Side-chain changes in a minibinder against Zgc:153993

A tryptophan sits at a junction in this site on Zgc:153993, a protein from Eupercaria, where a long, largely hydrophobic helix meets a patch of aromatic and charged residues. All structures and binding effects described here were predicted by computation, and none was measured.

Target sequence: DVVDDPILEQGAVVLRGYVIERIHVEQPSLHVSSEDLGGRSEEQRDPQTKEVVEQLLKIADDLNRNAEFQHLVSQVQGNCAQDVFMQVARSIFADGINWGRVVALFHLAYRLILKALTTNHLENIRTVIGWVLQVIREQLYSWLVQQGGWAGVIQRFARWRVAAVVASVLLVGMFVYYRRTR

Starting binder, 72 residues: PPPMSLADQARLLSLLRQLFRALRRRERRRRRGGEGVEEAEREFRRAEREFMPMFREFLRRMEEARREDFPL

This is the structural model for those sequences.
Amino acid sequence: DVVDDPILEQGAVVLRGYVIERIHVEQPSLHVSSEDLGGRSEEQRDPQTKEVVEQLLKIADDLNRNAEFQHLVSQVQGNCAQDVFMQVARSIFADGINWGRVVALFHLAYRLILKALTTNHLENIRTVIGWVLQVIREQLYSWLVQQGGWAGVIQRFARWRVAAVVASVLLVGMFVYYRRTR
Amino acid sequence: PPPMSLADQARLLSLLRQLFRALRRRERRRRRGGEGVEEAEREFRRAEREFMPMFREFLRRMEEARREDFPL
Repeated sequence: DVVDDPILEQGAVVLRGYVIERIHVEQPSLHVSSEDLGGRSEEQRDPQTKEVVEQLLKIADDLNRNAEFQHLVSQVQGNCAQDVFMQVARSIFADGINWGRVVALFHLAYRLILKALTTNHLENIRTVIGWVLQVIREQLYSWLVQQGGWAGVIQRFARWRVAAVVASVLLVGMFVYYRRTR
Repeated sequence: PPPMSLADQARLLSLLRQLFRALRRRERRRRRGGEGVEEAEREFRRAEREFMPMFREFLRRMEEARREDFPL
């Protein structure tokens, strides 16, 4: 009954998937399963979950080139109290909510969970996931409803990709236009 | 929502096609000379006036959508 909130439950699943895949890329010798992060063994097999996680990872790759993102990530040290985490989370969303800022939150959580895994402080994993769920509940919930849940990230970037193709066609056309009218 | 609706994007591409059609017509009439050159010029400028503001607005909304989706 408490776990019947699909946005919070799916948020935890998606966060764990994000962390697993990020570890796979950045620490490939460290094998981590959903169970290691407190989840179910089969939760990452759902095709929609895979698509959401994949899209969030793509956004994170784009963000790695962003100086503001790198500054934000640098503010978090290995030992982080709840009040510090929540204050950084409020700062992330101070100017509004978007999928890039959600990924920033997830990446912050990833760094804390990685530290917990590498220092064998495994209770901290559940604690950090709980902090993210608190942020989702308190700051992001209505926005996620407006997006159509976590799957909304798939549709947002599918439509953006269509617009990018159209923009490319228009720019090539304008280049040809200016060459022909000079 | 996307930067512009799919219908608006389709219309913008249609306006681009019309612009190039008018441009080709203008080029043909200029080579031939005589009658119809001024009308071809007016048609081209009309197509340009319809296309350019919508193109600029599309680019503006593309940038807004990019900024909204990525943190700064």

The binder's two helices lay along the target helix from that tryptophan, W160, to T181. Its tail reached the patch around target N98, G100 and R101. Each mutant was built on the working design, the best binder up to that point, and compared with it.

1. The binder changes were L to D at position 23, which touched target R180 and T181, and M to L at 62, which covered target A163, A164 and A167. The pair seemed to hurt predicted binding badly. No reliable pose emerged, though lost hydrophobic packing was a plausible cause.

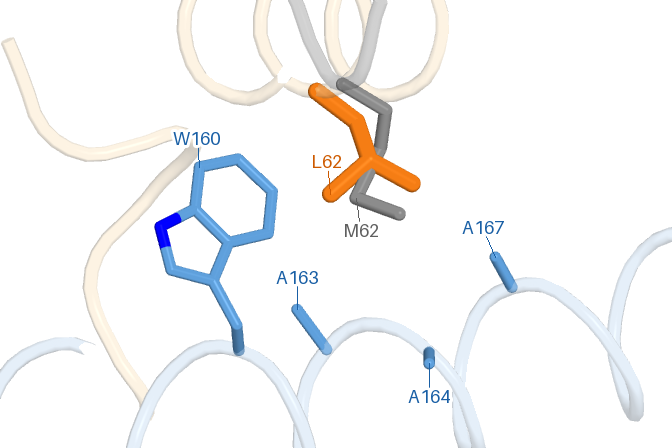
M to L at 62 near target W160, A163, A164 and A167, with the old side chain gray, the new orange and the target blue. The close-ups each come from a single predicted structure, whose polar contacts are dashed; the discussion ignores those that don't recur across predictions.

2. Next came R to Y at position 24, which grazed target R180, and F to L at 51, which lay against target L170 and M174. Introducing them brought a steep decline in predicted binding. The binder could not be placed with confidence; perhaps leucine covered that greasy surface too sparsely.

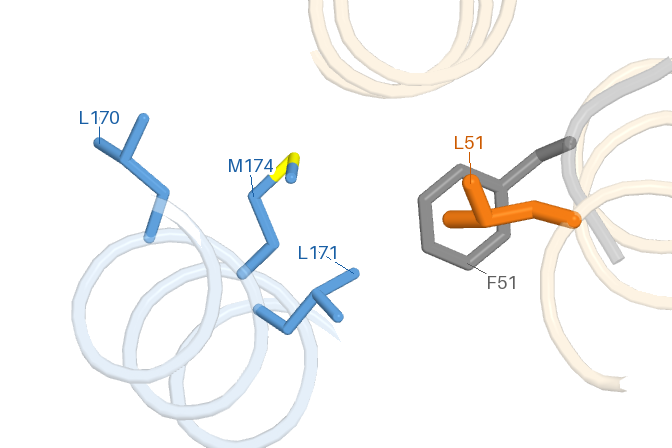
F to L at 51 near target L170, L171 and M174.

3. L to V at position 13, which met target V166, V169 and L170, accompanied F to V at 51, over target L170 and M174. The modelled mutant looked like a much worse binder. Its pose was uncertain, but valine's short reach and modest helix propensity could have mattered at either position.

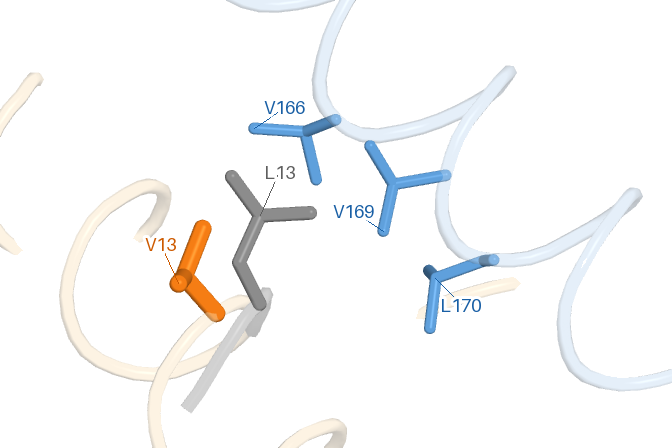
L to V at 13 near target V166, V169 and L170.

4. This mutant had F to Y at position 44, against target Y177, and E to D at 68, whose backbone hydrogen-bonded to target N98. Predicted binding strength shrank. There was no dependable pose to explain why such conservative changes hurt.

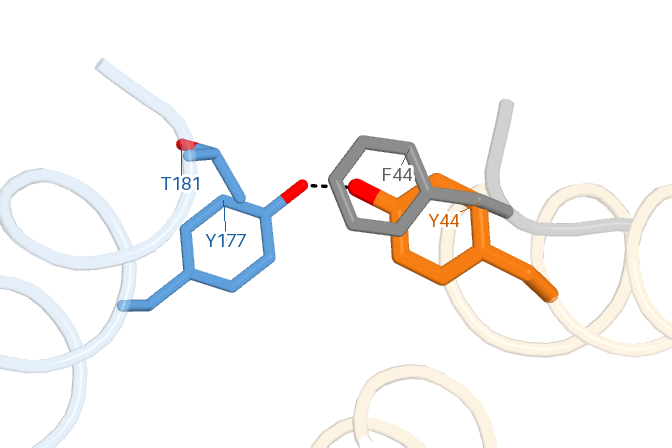
F to Y at 44 near target Y177 and T181.

5. L to W at position 12, on target L170, came with D to M at 69, which had a salt bridge to target R156, a backbone bond to G100 and contact with F157. Together they seemed very damaging to predicted binding. The geometry was unresolved, leaving tryptophan's bulk and the lost charge both suspect.

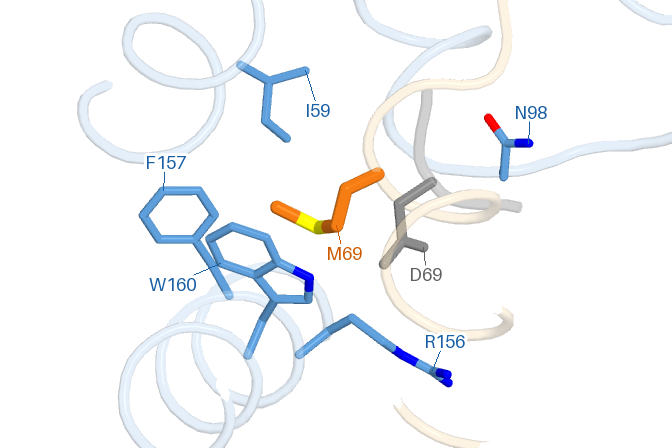
D to M at 69 near target R156, F157 and W160.

6. F to L at position 51, over target L170 and M174, was paired with E to W at 68, backbone-bonded to target N98. The result was a large drop in predicted binding, with no trustworthy pose. Each mutant that shrank binder F51 had fared badly, suggesting the ring mattered, although it was never changed alone.

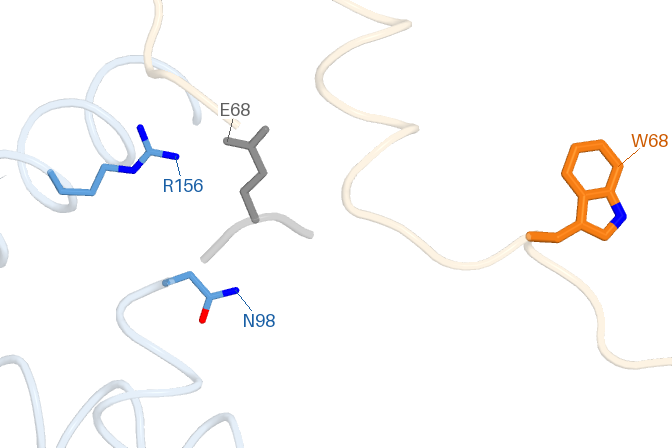
E to W at 68, overlaid on the earlier design's pose, with target N98 and R156.

7. The changes were L to I at position 23, beside target R180 and T181, and M to Q at 62, over target A163, A164 and A167. This looked like a far poorer binder in the prediction. No pose was convincing, so the cause stayed open.

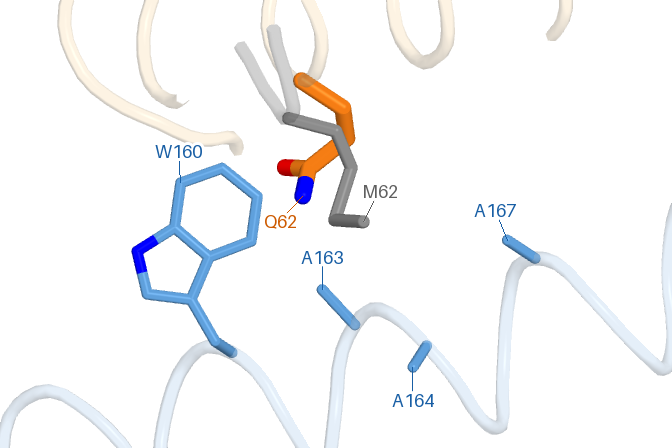
M to Q at 62 near target W160, A163, A164 and A167.

8. F to L at position 44, against target Y177, joined P to G at 71, which rested on target R101. Predicted binding strength grew, and both changes entered the working design. Binder L44 only brushed target Y177, while the G71 backbone hydrogen-bonded to target N98 and R101, and binder L72 settled on target R101. Glycine's flexibility may have let the tail fit better.

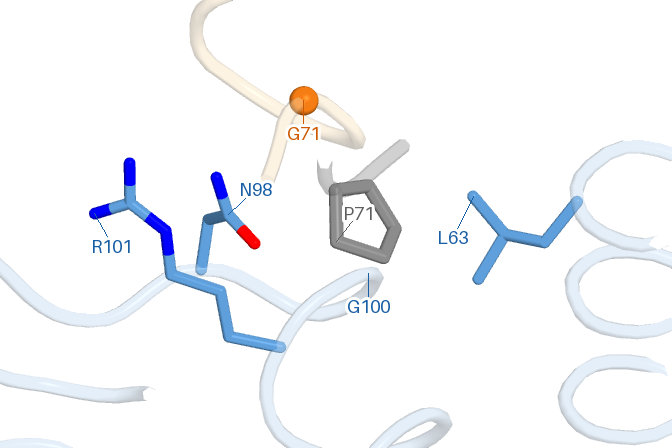
P to G at 71 near target N98, G100 and R101.

9. E to F at position 48, hydrogen-bonded to target Y177, came with M to R at 62, then touching target W160 and A163. The pair seemed about neutral for predicted binding and was not kept. Binder F48 met target Y177 without the hydrogen bond, and R62 spanned target W160, A163, A164 and A167, its aliphatic stem probably standing in for methionine.

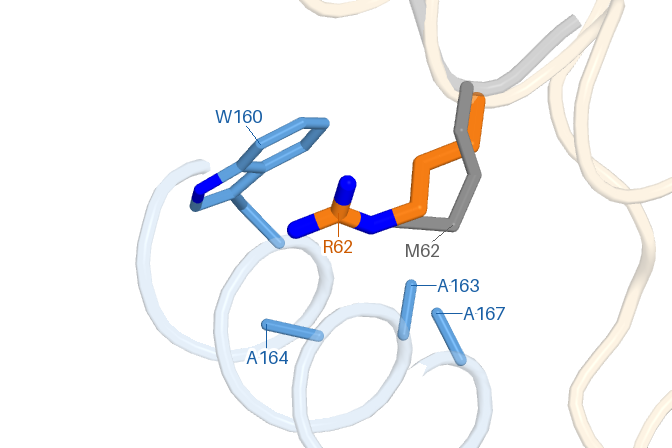
M to R at 62 near target W160, A163, A164 and A167.

10. L to T at position 12, on target L170, accompanied F to Y at 20, on target G173, V176 and Y177. Introducing them gave no real shift in predicted binding, and the working design stood. Both retained their packing, and binder Y20 added hydrogen bonds to the target backbone at G173 and Y177, apparently without net benefit.

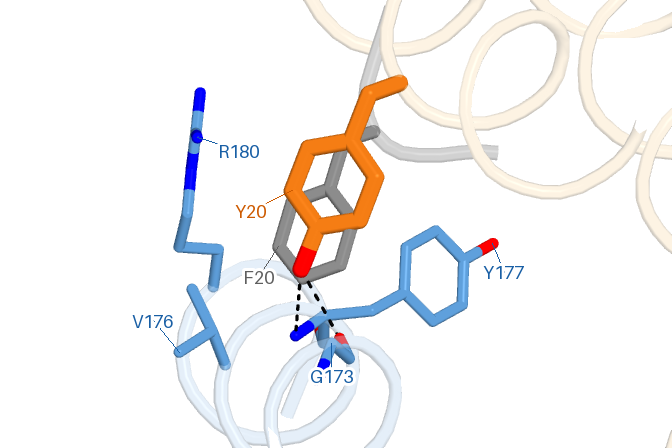
F to Y at 20 near target G173, V176 and Y177.

11. This mutant combined A to V at position 65, against target W160, with E to R at 68, backbone-bonded to target N98. It looked like a better binder in the model and became the working design. Binder V65 stayed on target W160, perhaps covering it more fully, while R68 only skimmed target I97 and N98. Binder F70 gained target W99 and took over the backbone bond to G100 from binder D69, which also lost its salt bridge.

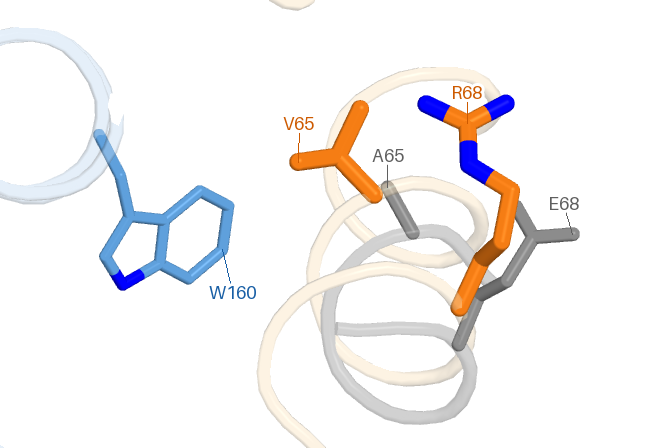
E to R at 68 and A to V at 65, with target W160.

12. Q to W at position 9, on target A163, came with E to Y at 48, hydrogen-bonded to target Y177. Predicted binding strength fell sharply. Binder Y48 lay on target M174 and Y177, but W9 found no stable partner and binder L13 lost target V166, V169 and L170. The first helix had probably loosened.

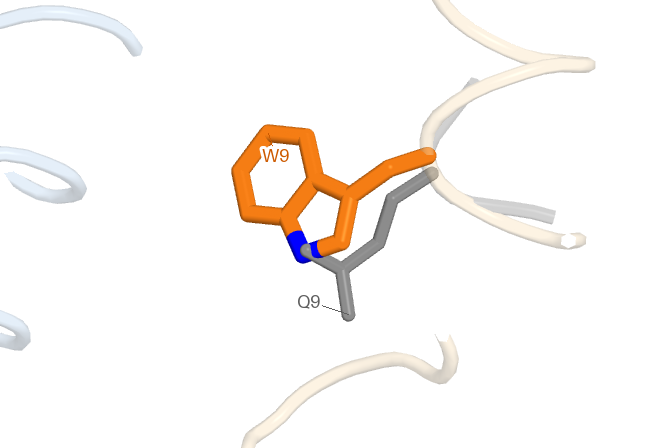
Q to W at 9, with the old binder overlaid on the new pose and no target residue near enough to draw.

13. L to A at position 44, on target Y177, joined F to Y at 70, which sat among target W99, R156, F157 and W160. These seemed to hurt predicted binding severely. Binder A44 and E48 both lost target Y177, and binder Y70 touched target I59 and F157 instead. Poorer packing at both ends of the interface was the likely reason.

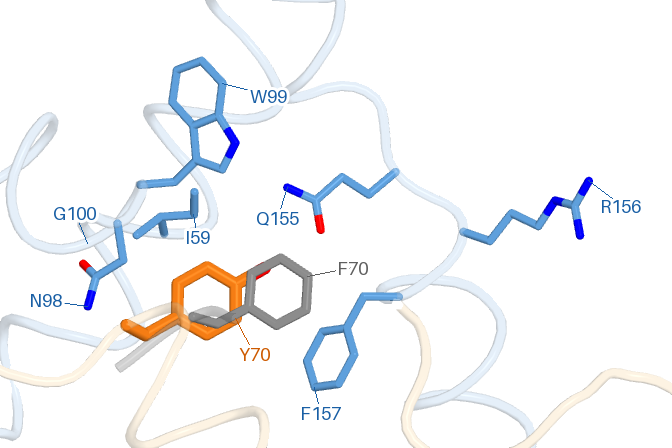
F to Y at 70 near target I59, W99, R156 and F157.

14. E to D at position 35, a loop residue without lasting target contact, accompanied F to W at 70, among target W99, R156, F157 and W160. Introducing them improved predicted binding, and both were carried forward. Binder W70 kept those neighbours and added target I59, while binder D69 regained its salt bridge to target R156. The larger ring offered the likelier explanation, since binder D35 stayed clear of the target, but neither change was isolated.

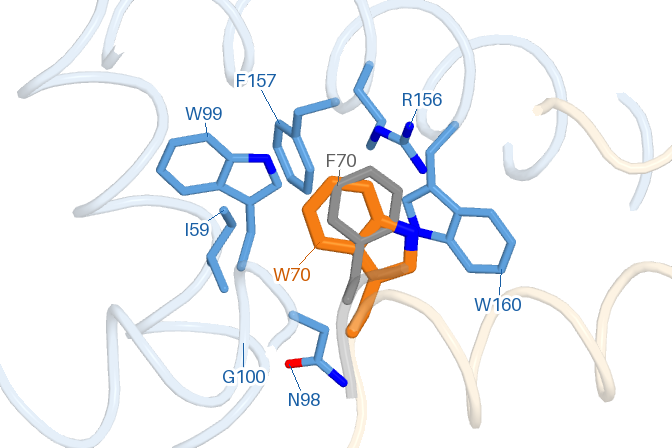
F to W at 70 near target I59, W99, R156, F157 and W160.

15. W to I at position 70, in that same pocket, came with L to V at 72, which touched target E68, F69 and R101. The modelled mutant looked like a worse binder than the working design. Binder V72 kept those neighbours but lost a backbone bond to target R101. Binder I70 met target I59, D62, G100 and F157, and giving up target W99 and W160 plausibly contributed.

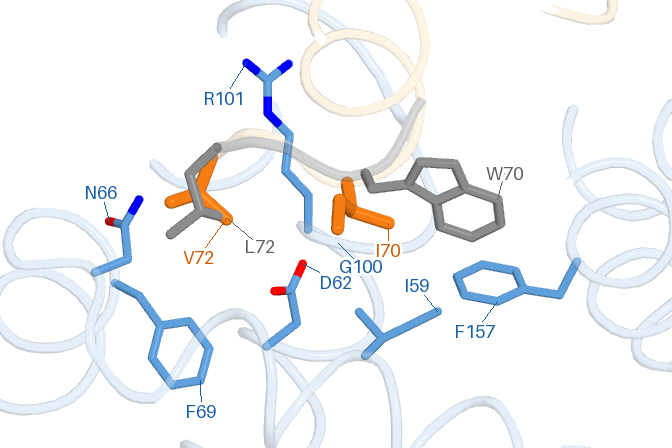
L to V at 72 and W to I at 70 near target I59, F69, R101 and F157.

16. Q to I at position 9, on target A163 and V166, joined F to A at 20, on target G173, V176 and Y177. Predicted binding strength shrank greatly. Neither new residue held a steady contact, and binder L13 and L23 lost some packing. Alanine presumably could not fill the hollow over the target glycine, though position 9 may have shared the blame.

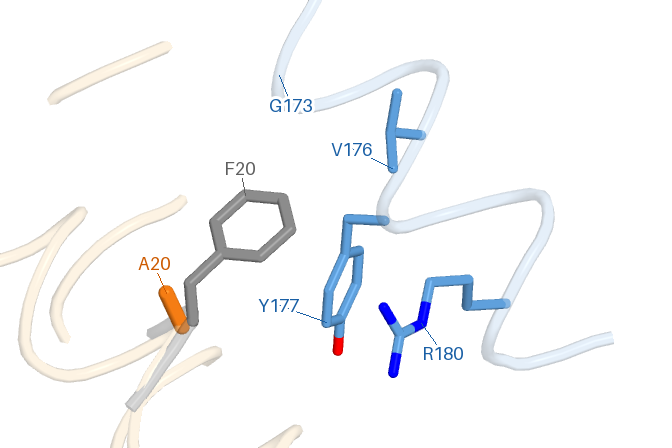
F to A at 20 near target G173, V176 and Y177.

17. F to L at position 55, over target L170 and M174, accompanied L to V at 72, against target E68, F69 and R101. The pair seemed to weaken predicted binding greatly. Binder L55 kept the same partners, but V72 touched only target L63, and binder L44 left target Y177. Thinner packing and a shifted tail may both have counted.

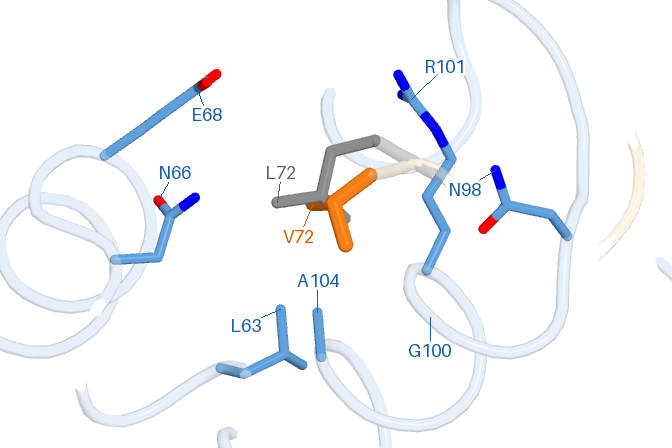
L to V at 72 near target L63, E68 and R101.

18. Q to D at position 9, on target A163 and V166, came with F to Y at 55, on target L170 and M174. Introducing them produced a large decline in predicted binding. No credible pose resulted, but burying a carboxylate or a hydroxyl against this nonpolar surface would probably be costly.

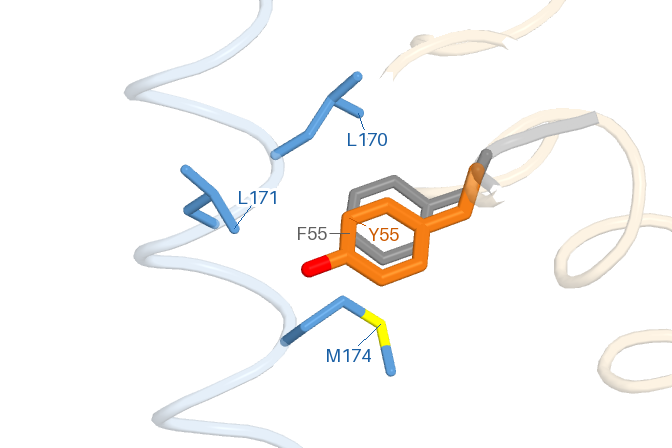
F to Y at 55, overlaid on the earlier design's pose, with target L170, L171 and M174.

The best design overall was mutant 14, predicted to bind far better than the start and with a confidently modelled interface. It carried E to D at 35, F to L at 44, A to V at 65, E to R at 68, F to W at 70 and P to G at 71.

Final sequence: PPPMSLADQARLLSLLRQLFRALRRRERRRRRGGDGVEEAERELRRAEREFMPMFREFLRRMEEVRRRDWGL

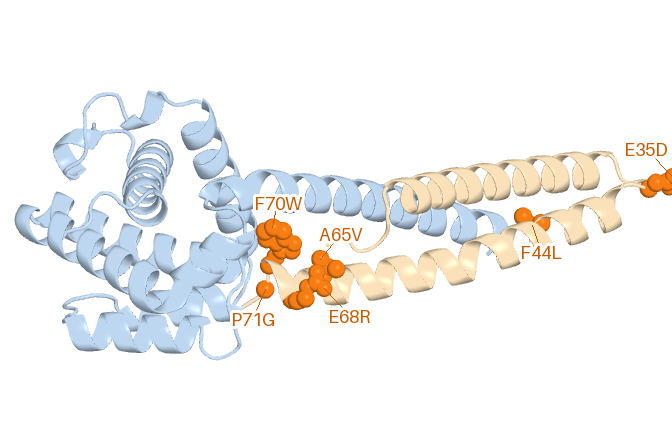
The final complex, with the target pale blue, the binder pale orange and side chains that differ from the start as orange spheres.

Along the target helix, the predictions favored broad hydrophobic cover: binder L13 and L23, an aromatic ring at binder position 20 over target G173, and binder F51 and F55 over target L170 and M174. In the neighbouring patch they favored binder V65 against target W160, an aspartate at 69 facing target R156, a tryptophan at 70 among target W99, F157 and W160, a flexible glycine at 71 and a leucine at 72. Binder positions 12, 48 and 62 tolerated some variation. Because changes always came in pairs, these preferences remained inferences. On that footing, the things to avoid were replacing binder Q9, shrinking the side chains at 20, 51, 55, 70 or 72, and setting an acid against the target's nonpolar helix face.